The target is a DUF1919 domain-containing protein from bacteria.

Target sequence: MLGKVKVILQERINRKNRSKLTNLSPSLVCSNCTGGFLYHWLGLRFYSPFINLYMTNEDFLTALENWDLFIHSEIKEVKNSGFDYPVGEGLLGVKIHFVHYKAFADSLAKWKERCERLNADNMAVMLTNWGVMSLC

Starting binder sequence: MTKLQKELAEELQKLFDKGIEIINSGEKPRFGAIDLSKLQKVALQVYEEEKITEEELFELWDEVVIMLDKEKEYNEKFNN

A model of the two together, with the target as the first chain:
Amino acid sequence: MLGKVKVILQERINRKNRSKLTNLSPSLVCSNCTGGFLYHWLGLRFYSPFINLYMTNEDFLTALENWDLFIHSEIKEVKNSGFDYPVGEGLLGVKIHFVHYKAFADSLAKWKERCERLNADNMAVMLTNWGVMSLC
Amino acid sequence: MTKLQKELAEELQKLFDKGIEIINSGEKPRFGAIDLSKLQKVALQVYEEEKITEEELFELWDEVVIMLDKEKEYNEKFNN
Repeated sequence: MLGKVKVILQERINRKNRSKLTNLSPSLVCSNCTGGFLYHWLGLRFYSPFINLYMTNEDFLTALENWDLFIHSEIKEVKNSGFDYPVGEGLLGVKIHFVHYKAFADSLAKWKERCERLNADNMAVMLTNWGVMSLC
Repeated sequence: MTKLQKELAEELQKLFDKGIEIINSGEKPRFGAIDLSKLQKVALQVYEEEKITEEELFELWDEVVIMLDKEKEYNEKFNN
């Protein structure tokens, strides 16, 4: 019952916000859960690997400055990170905090899958100062 | 709806309005910044002080969108 009410309300909000869009296939590139939140409440397909994760602003800017190499680079697990979620390390030591995953293998699989959907010609890069992940 | 709940819903809608603006941009690359400081502050207060459910949050957001649409309609009708 509660699941059905949530779906109905989400669909209504999605319809209102989506009606304002002139671009329905953006690849949202955000340093935190803002991108995933926008995708969900706009009712859009996920054309980005930047879903359910967090990066510091410094690491995010480093990734953007080295985008082609970063996005195609291997992401390796950081063992004993001190966090209760998996952490990946990419090009130049950039850290990716997979905050909504329990196992690194699962986060890496989703990262790779979503990288394949990236529309490089239709990116929307967003810098945010949101550090809290409660809305994800 | 409390004043704090209304404020939360309004800040949520501002996030989407700004996100939509960036997505709709004809610029290349599409680049924007979204200041979430007020949203974060209000969200923490609501979750700590009022303990609303997820459904209540969705209902507040929808009410704010309806209210903004009605305010726009009134302004267009009586301020032209």

All structures and outcomes here come from computation, and none has been measured in an experiment.

Can two binder edits, R to K at position 30 and V to L at position 65, be regarded as beneficial? In the binder's strand, R30 hydrogen-bonds to target N122 and V125, while V65, in the third helix, has no lasting contact. Yes, the pair is predicted to help, and it becomes the running best. K30 adds a backbone bond to target M123, and the longer L65 reaches target W41. Either could explain the gain.

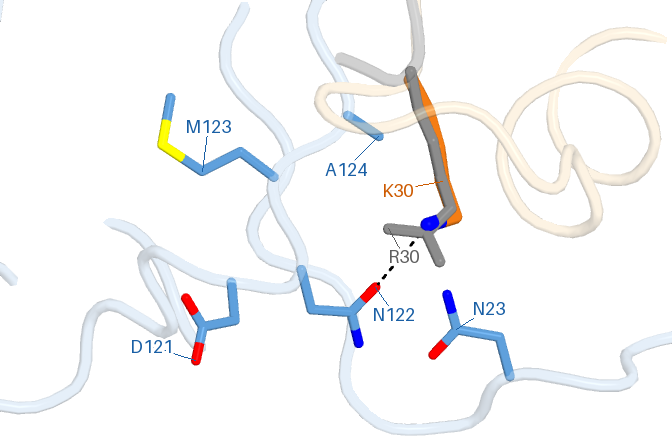
R to K at position 30 near target N122, M123 and A124, with the old side chain gray, the new one orange and target residues blue. Each close-up shows one of several predicted models, with close polar atoms joined by dashes; the text follows the consensus of the predictions, so the two can differ.

Do I to W at position 23 and Q to M at position 40 compromise modelled binding? I23, in the first helix, nestles among target L21, N23, P26, L28 and M126; Q40, in the second, meets target N129 and W130. Yes, predicted binding suffers badly, and both are dropped. W23 reaches target L42 and L44 but leaves N23 and M126, and M40 loses the hydrogen bond to N129. An oversized ring, the missing bond or both may be responsible.

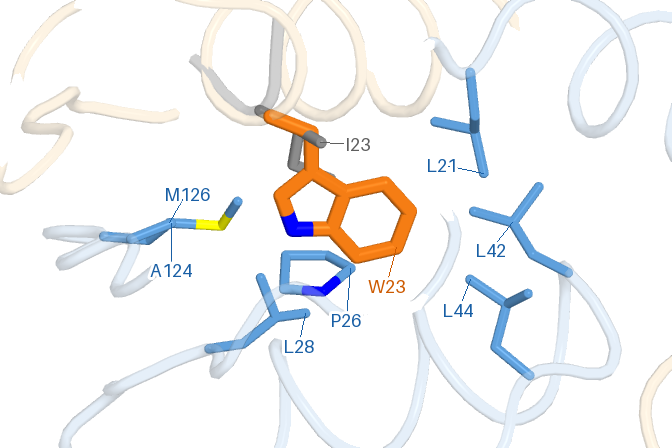
I to W at position 23, among target L21, P26, L28 and M126.

Is F to I at position 16 likely to make the binder stickier? F16, in the first helix, rests against target W41. Yes, it is predicted to be stickier, and the edit is kept. I16 holds on to W41 and adds target N17, while binder L12 also settles against W41. A compact, branched side chain seems to suit this spot.

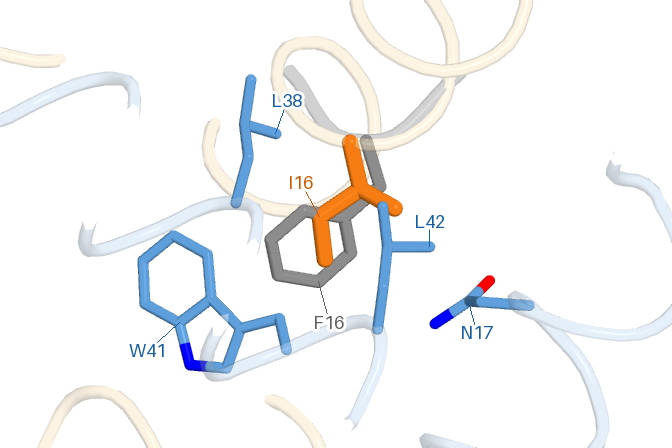
F to I at position 16, beside target N17 and W41.

Would I to W at position 16 tighten or loosen the predicted grip? I16 lies against target N17 and W41. It loosens the modelled grip, so isoleucine stays. W16 touches target F37 and W41 but gives up N17, and binder L12 and L15 lose contacts. The large ring probably disturbs the packing of its neighbors.

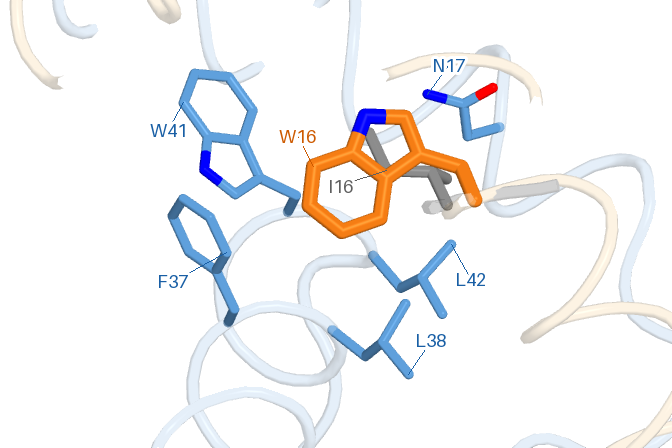
I to W at position 16, beside target N17, F37 and W41.

Is the variant with I to Y at position 34 and I to S at position 66 expected to bind more tightly than the running best? The binder's loop residue I34 meets target L127 and T128, and I66, in the third helix, covers target M1, L9 and I13. No, it is predicted to bind less tightly and is set aside. Y34 keeps only the backbone bond to L127, and the small, polar S66 has no stable partner. Lost packing at either site could account for this.

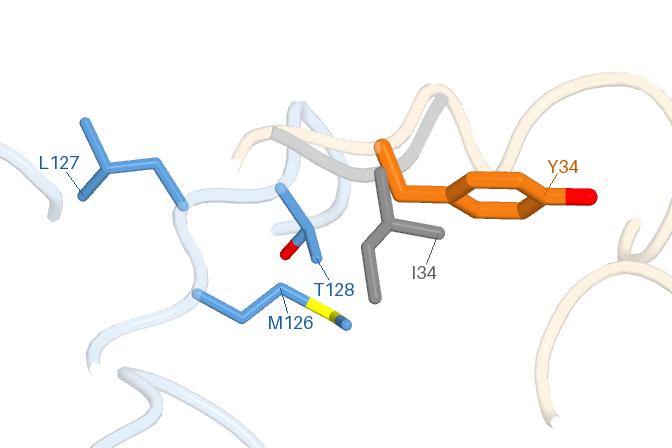
I to Y at position 34, near target M126, L127 and T128.

Is D to F at position 62 tolerated without loss of predicted affinity? D62, in the third helix, touches target Q10 and hydrogen-bonds to target H40 and W41. No, computed affinity falls, and aspartate stays. F62 lies against target K6, Q10 and W41, but its ring cannot make those hydrogen bonds. Greasy contact appears to be a poor substitute here.

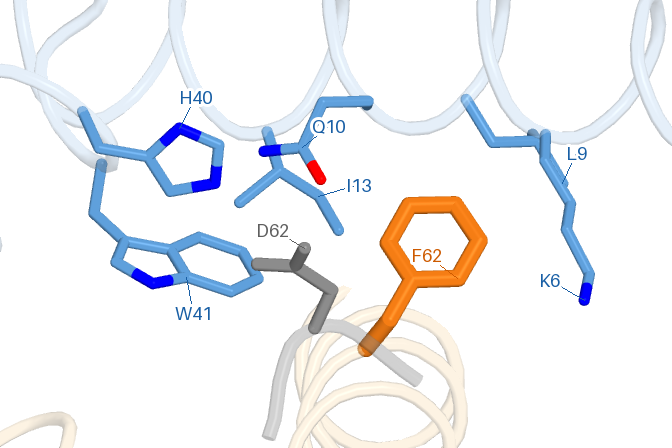
D to F at position 62, near target K6, Q10, H40 and W41.

Can L to V at position 15 with G to S at position 32 be considered beneficial? L15, in the first helix, touches target L38, and G32 pairs its backbone with target V125 and L127. No, the pair is predicted to be strongly detrimental, and neither is kept. V15 only grazes L38. S32 still pairs, but binder K30 loses its bonds to target N122 and M123. The added side chain may strain the strand, though the shortened residue 15 could also be to blame.

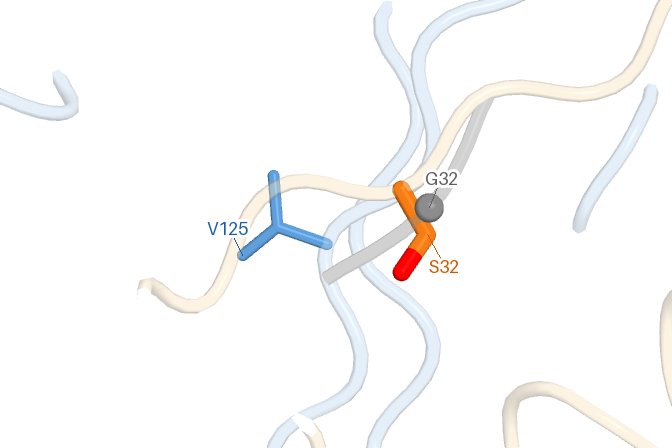
G to S at position 32, beside target V125.

Is modelled binding compromised by Y to I at position 47 and D to E at position 69? Y47, in the second helix, touches target M133; D69, in the third, forms salt bridges with target R12 and K16. No, predicted binding is intact, but with no gain the running best stands. I47 nearly loses M133, and E69 bridges only to K16. Binder L44 picks up M133, perhaps compensating.

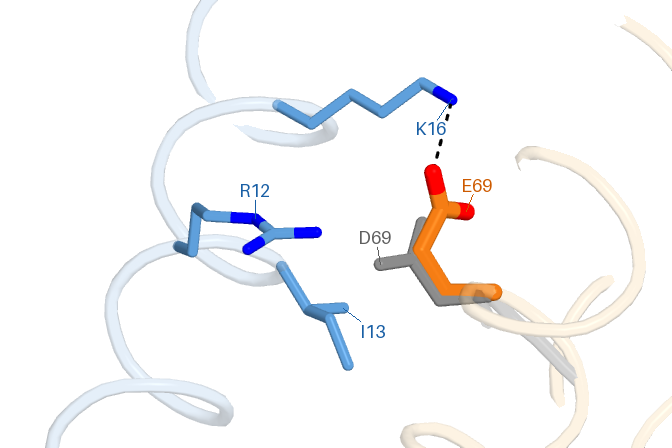
D to E at position 69, near target R12, I13 and K16.

Are Q to K at position 40 and A to S at position 43 likely to make the binder stickier? Q40 touches target W130 and hydrogen-bonds to the backbone of that loop at N129, G131 and V132, while A43 just brushes target M133. Yes, it is expected to be stickier, and both carry forward. K40 keeps only W130, and S43 lightly touches target W130 and L135. Elsewhere, binder L15 gains target W41, but the contacts do not clearly explain the improvement.

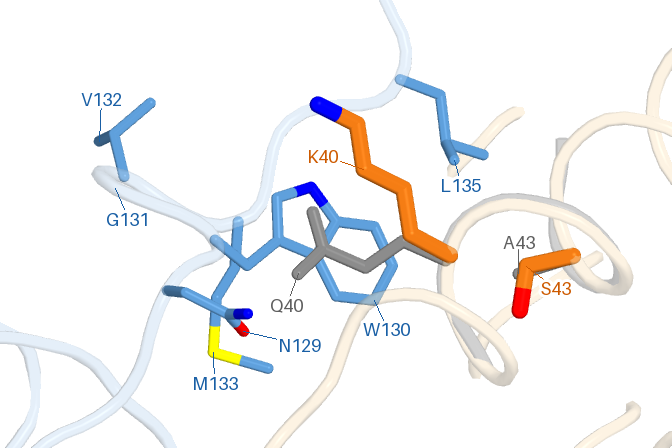
Q to K at position 40 and A to S at position 43, near target N129, W130, M133 and L135.

Would L to F at position 15 and D to F at position 35 tighten or loosen the computed hold? L15 sits against target L38 and W41, and D35, in the binder's loop, hydrogen-bonds to target N129. They loosen it in the model and are discarded. F15 adds target T34 and F37, but F35 forfeits the bond, and binder L36 slips off target T128. Damage along the loop may outweigh the extra packing.

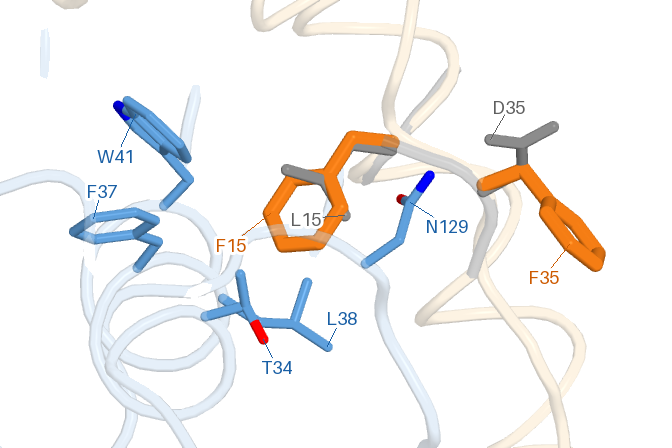
L to F at position 15 and D to F at position 35, with target F37, L38, W41 and N129.

Is the variant with I to L at position 16 and D to E at position 69 predicted to bind more tightly than the running best? I16 contacts target N17 and W41, and D69 pairs with target R12 and K16. No, it is computed to bind less tightly, so neither edit stays. L16 trades N17 for target F37 and L42, and E69 again loses R12. Since E69 appears in an earlier neutral variant, suspicion leans toward leucine, which has isoleucine's size but branches differently.

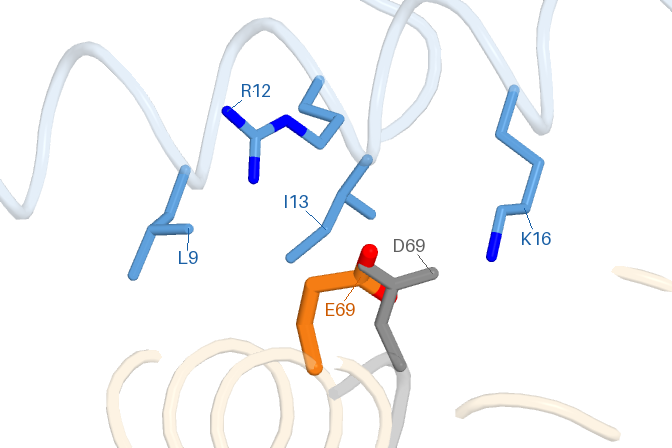
D to E at position 69, with target L9, R12, I13 and K16.

Are N to L at position 24 and K to I at position 30 tolerated? N24, in the first helix, hydrogen-bonds to target K20 and T22, and K30 to target N122, M123 and V125. Yes, predicted affinity is about unchanged, and the running best remains. L24 touches only target L21, while I30 loses N122 but preserves both backbone bonds. Strand pairing seems to matter more than these polar side chains.

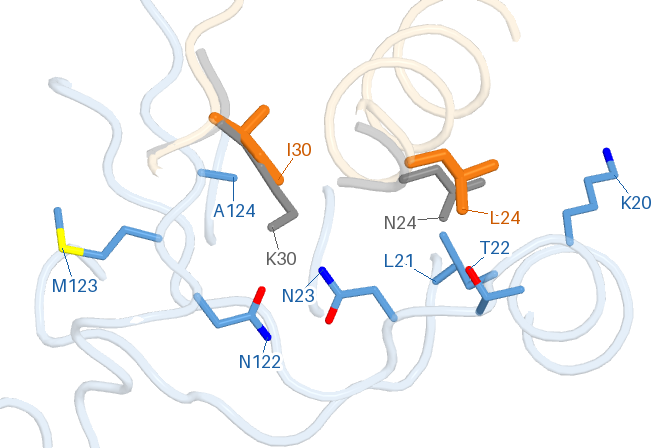
K to I at position 30 and N to L at position 24, near target L21, T22, N122 and M123.

Can I to L at both positions 20 and 34 be regarded as beneficial? I20, in the first helix, touches target N17, K20, L21 and L42, and I34 meets target M126 and L127. No, the pair is predicted to be inconsequential and is not adopted. L20 retains only K20 and L21, whereas L34 adds target T34 and T128. The gains and losses may cancel.

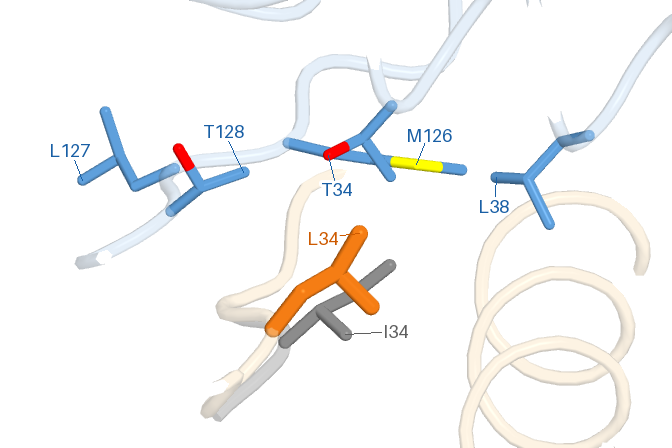
I to L at position 34, among target T34, M126, L127 and T128.

Does D to G at position 17 compromise predicted binding? D17, in the first helix, forms a salt bridge with target K20. No, modelled binding holds about level, and the running best is unchanged. G17 makes no persistent contact, and binder Q13 loses its bond to target N17. These polar links probably contribute little, as is common where water competes for them.

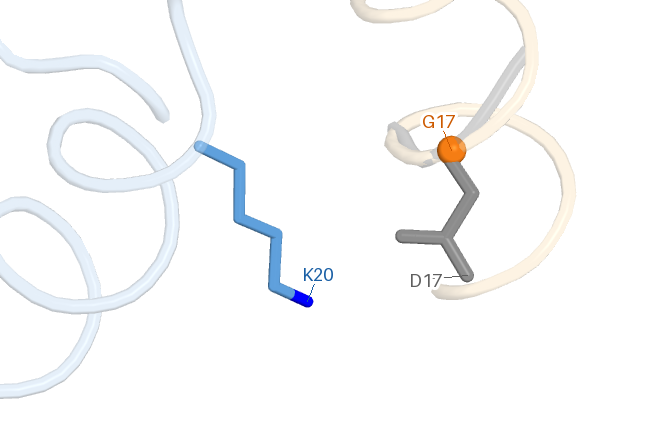
D to G at position 17, opposite target K20.

Are D to E at position 62 and I to Y at position 66 likely to make the binder stickier? D62 bonds to target H40 and W41, and I66 leans on target L9 and I13. No, it is predicted to be far less sticky, and both are rejected. E62 keeps H40 and gains a salt bridge to target K6 but loses W41. Y66 keeps both partners, while binder D69 comes off I13. The larger side chains may displace the third helix, though their effects cannot be separated.

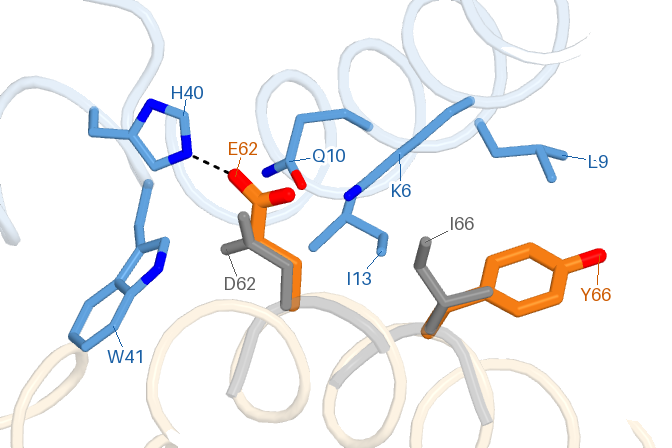
D to E at position 62 and I to Y at position 66, near target K6, L9, I13, H40 and W41.

Would L to A at position 65 tighten or loosen the modelled grip? L65 presses against target W41. It loosens the predicted grip, so leucine stays. A65 falls short of W41 and only skims target I13. This single edit suggests that leucine's reach matters, and that it may have contributed to the first variant's gain.

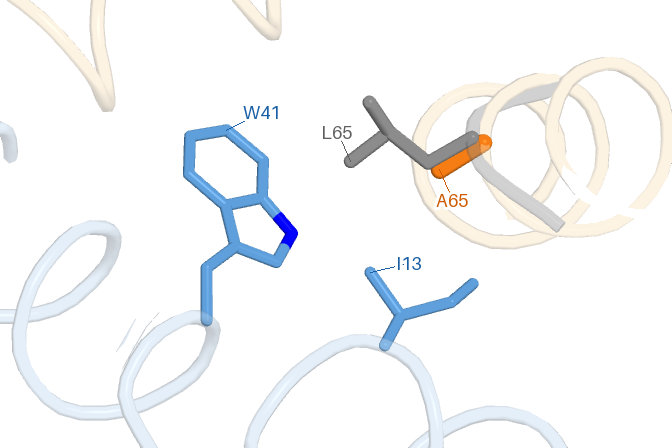
L to A at position 65, near target I13 and W41.

Is the variant with K to T at position 30 predicted to bind more tightly than the running best? K30 bonds to target N122, touches A124 and pairs with the backbone of M123 and V125. No, it is expected to bind about as tightly, and lysine remains. T30 keeps all of these but N122. As with isoleucine, the backbone appears to do the work.

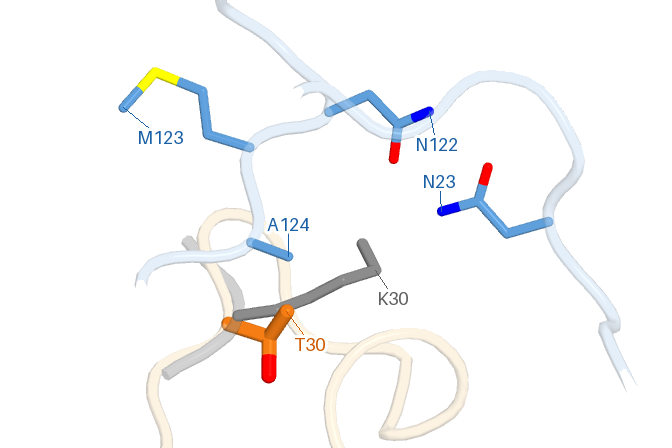
K to T at position 30, beside target N122, M123 and A124.

Are K to R at position 30 and E to P at position 63 tolerated without loss of predicted affinity? K30 lies along target residues N122 to V125, and E63, in the third helix, forms a salt bridge with target K6. No, computed affinity drops sharply, and neither is retained. R30 reproduces lysine's contacts, but P63 loses the bridge, and packing around target L135 rearranges. Proline is the likelier cause, since it lacks the backbone hydrogen that a helix needs.

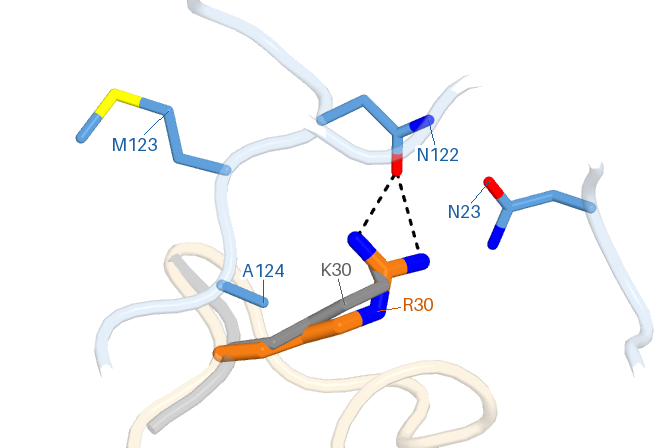
K to R at position 30, beside target N122, M123 and A124.

Can Q to M at position 13 and F to Y at position 58 be counted as beneficial? Q13, in the first helix, hydrogen-bonds to target N17, and F58, in the third, touches target F37. No, they make little predicted difference and are left out. M13 scarcely reaches N17, while Y58 keeps F37 and bonds to the backbone of target M133. One bond may offset the other, or neither may matter much.

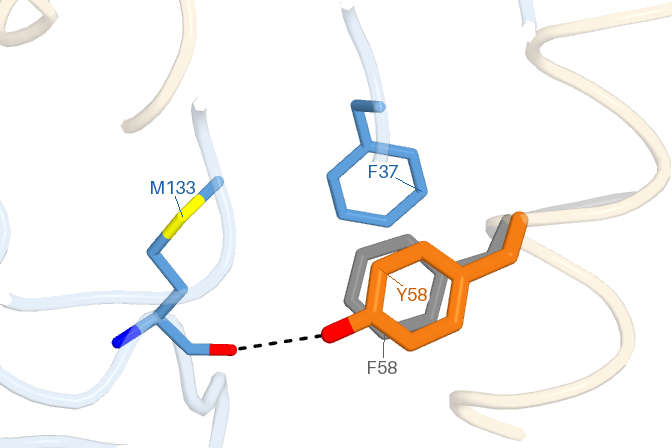
F to Y at position 58, near target F37 and M133.

The best design overall carries I16, K30, K40, S43 and L65. It is predicted to bind far better than the starting design, and its interface is modelled with confidence.

Final binder sequence: MTKLQKELAEELQKLIDKGIEIINSGEKPKFGAIDLSKLKKVSLQVYEEEKITEEELFELWDEVLIMLDKEKEYNEKFNN

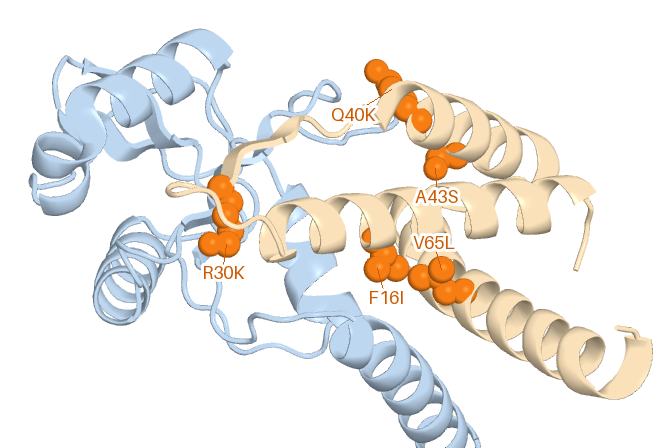
The whole final complex, with the target pale blue, the binder pale orange and side chains that differ from the start as orange spheres.

What does this target want from a binder? The predictions favor well-fitted hydrophobic side chains around target W41: isoleucine at binder position 16, ahead of phenylalanine, tryptophan and probably leucine, and leucine at 65, ahead of alanine. Binder L15 and W61 share that patch, and the short acidic D62 supplies hydrogen bonds to target H40 and W41. Binder I23 and I66 cover further hydrophobic surface, around target L21 and L9 respectively.

The predictions also favor backbone pairing of binder residues 30 to 34 with target M123 to L127. Position 30 accepts several side chains, while glycine is the safer choice at 32. Near target W130, binder K40 and S43 are favored as a pair, whereas the polar contacts of binder positions 13, 17 and 24 appear dispensable.

The clearest things to avoid are a large ring at binder position 16, phenylalanine at 62 and alanine at 65. Paired edits also argue, less certainly, against proline in the third helix, tryptophan at 23, serine or tyrosine at 66, and replacing binder L15 or D35.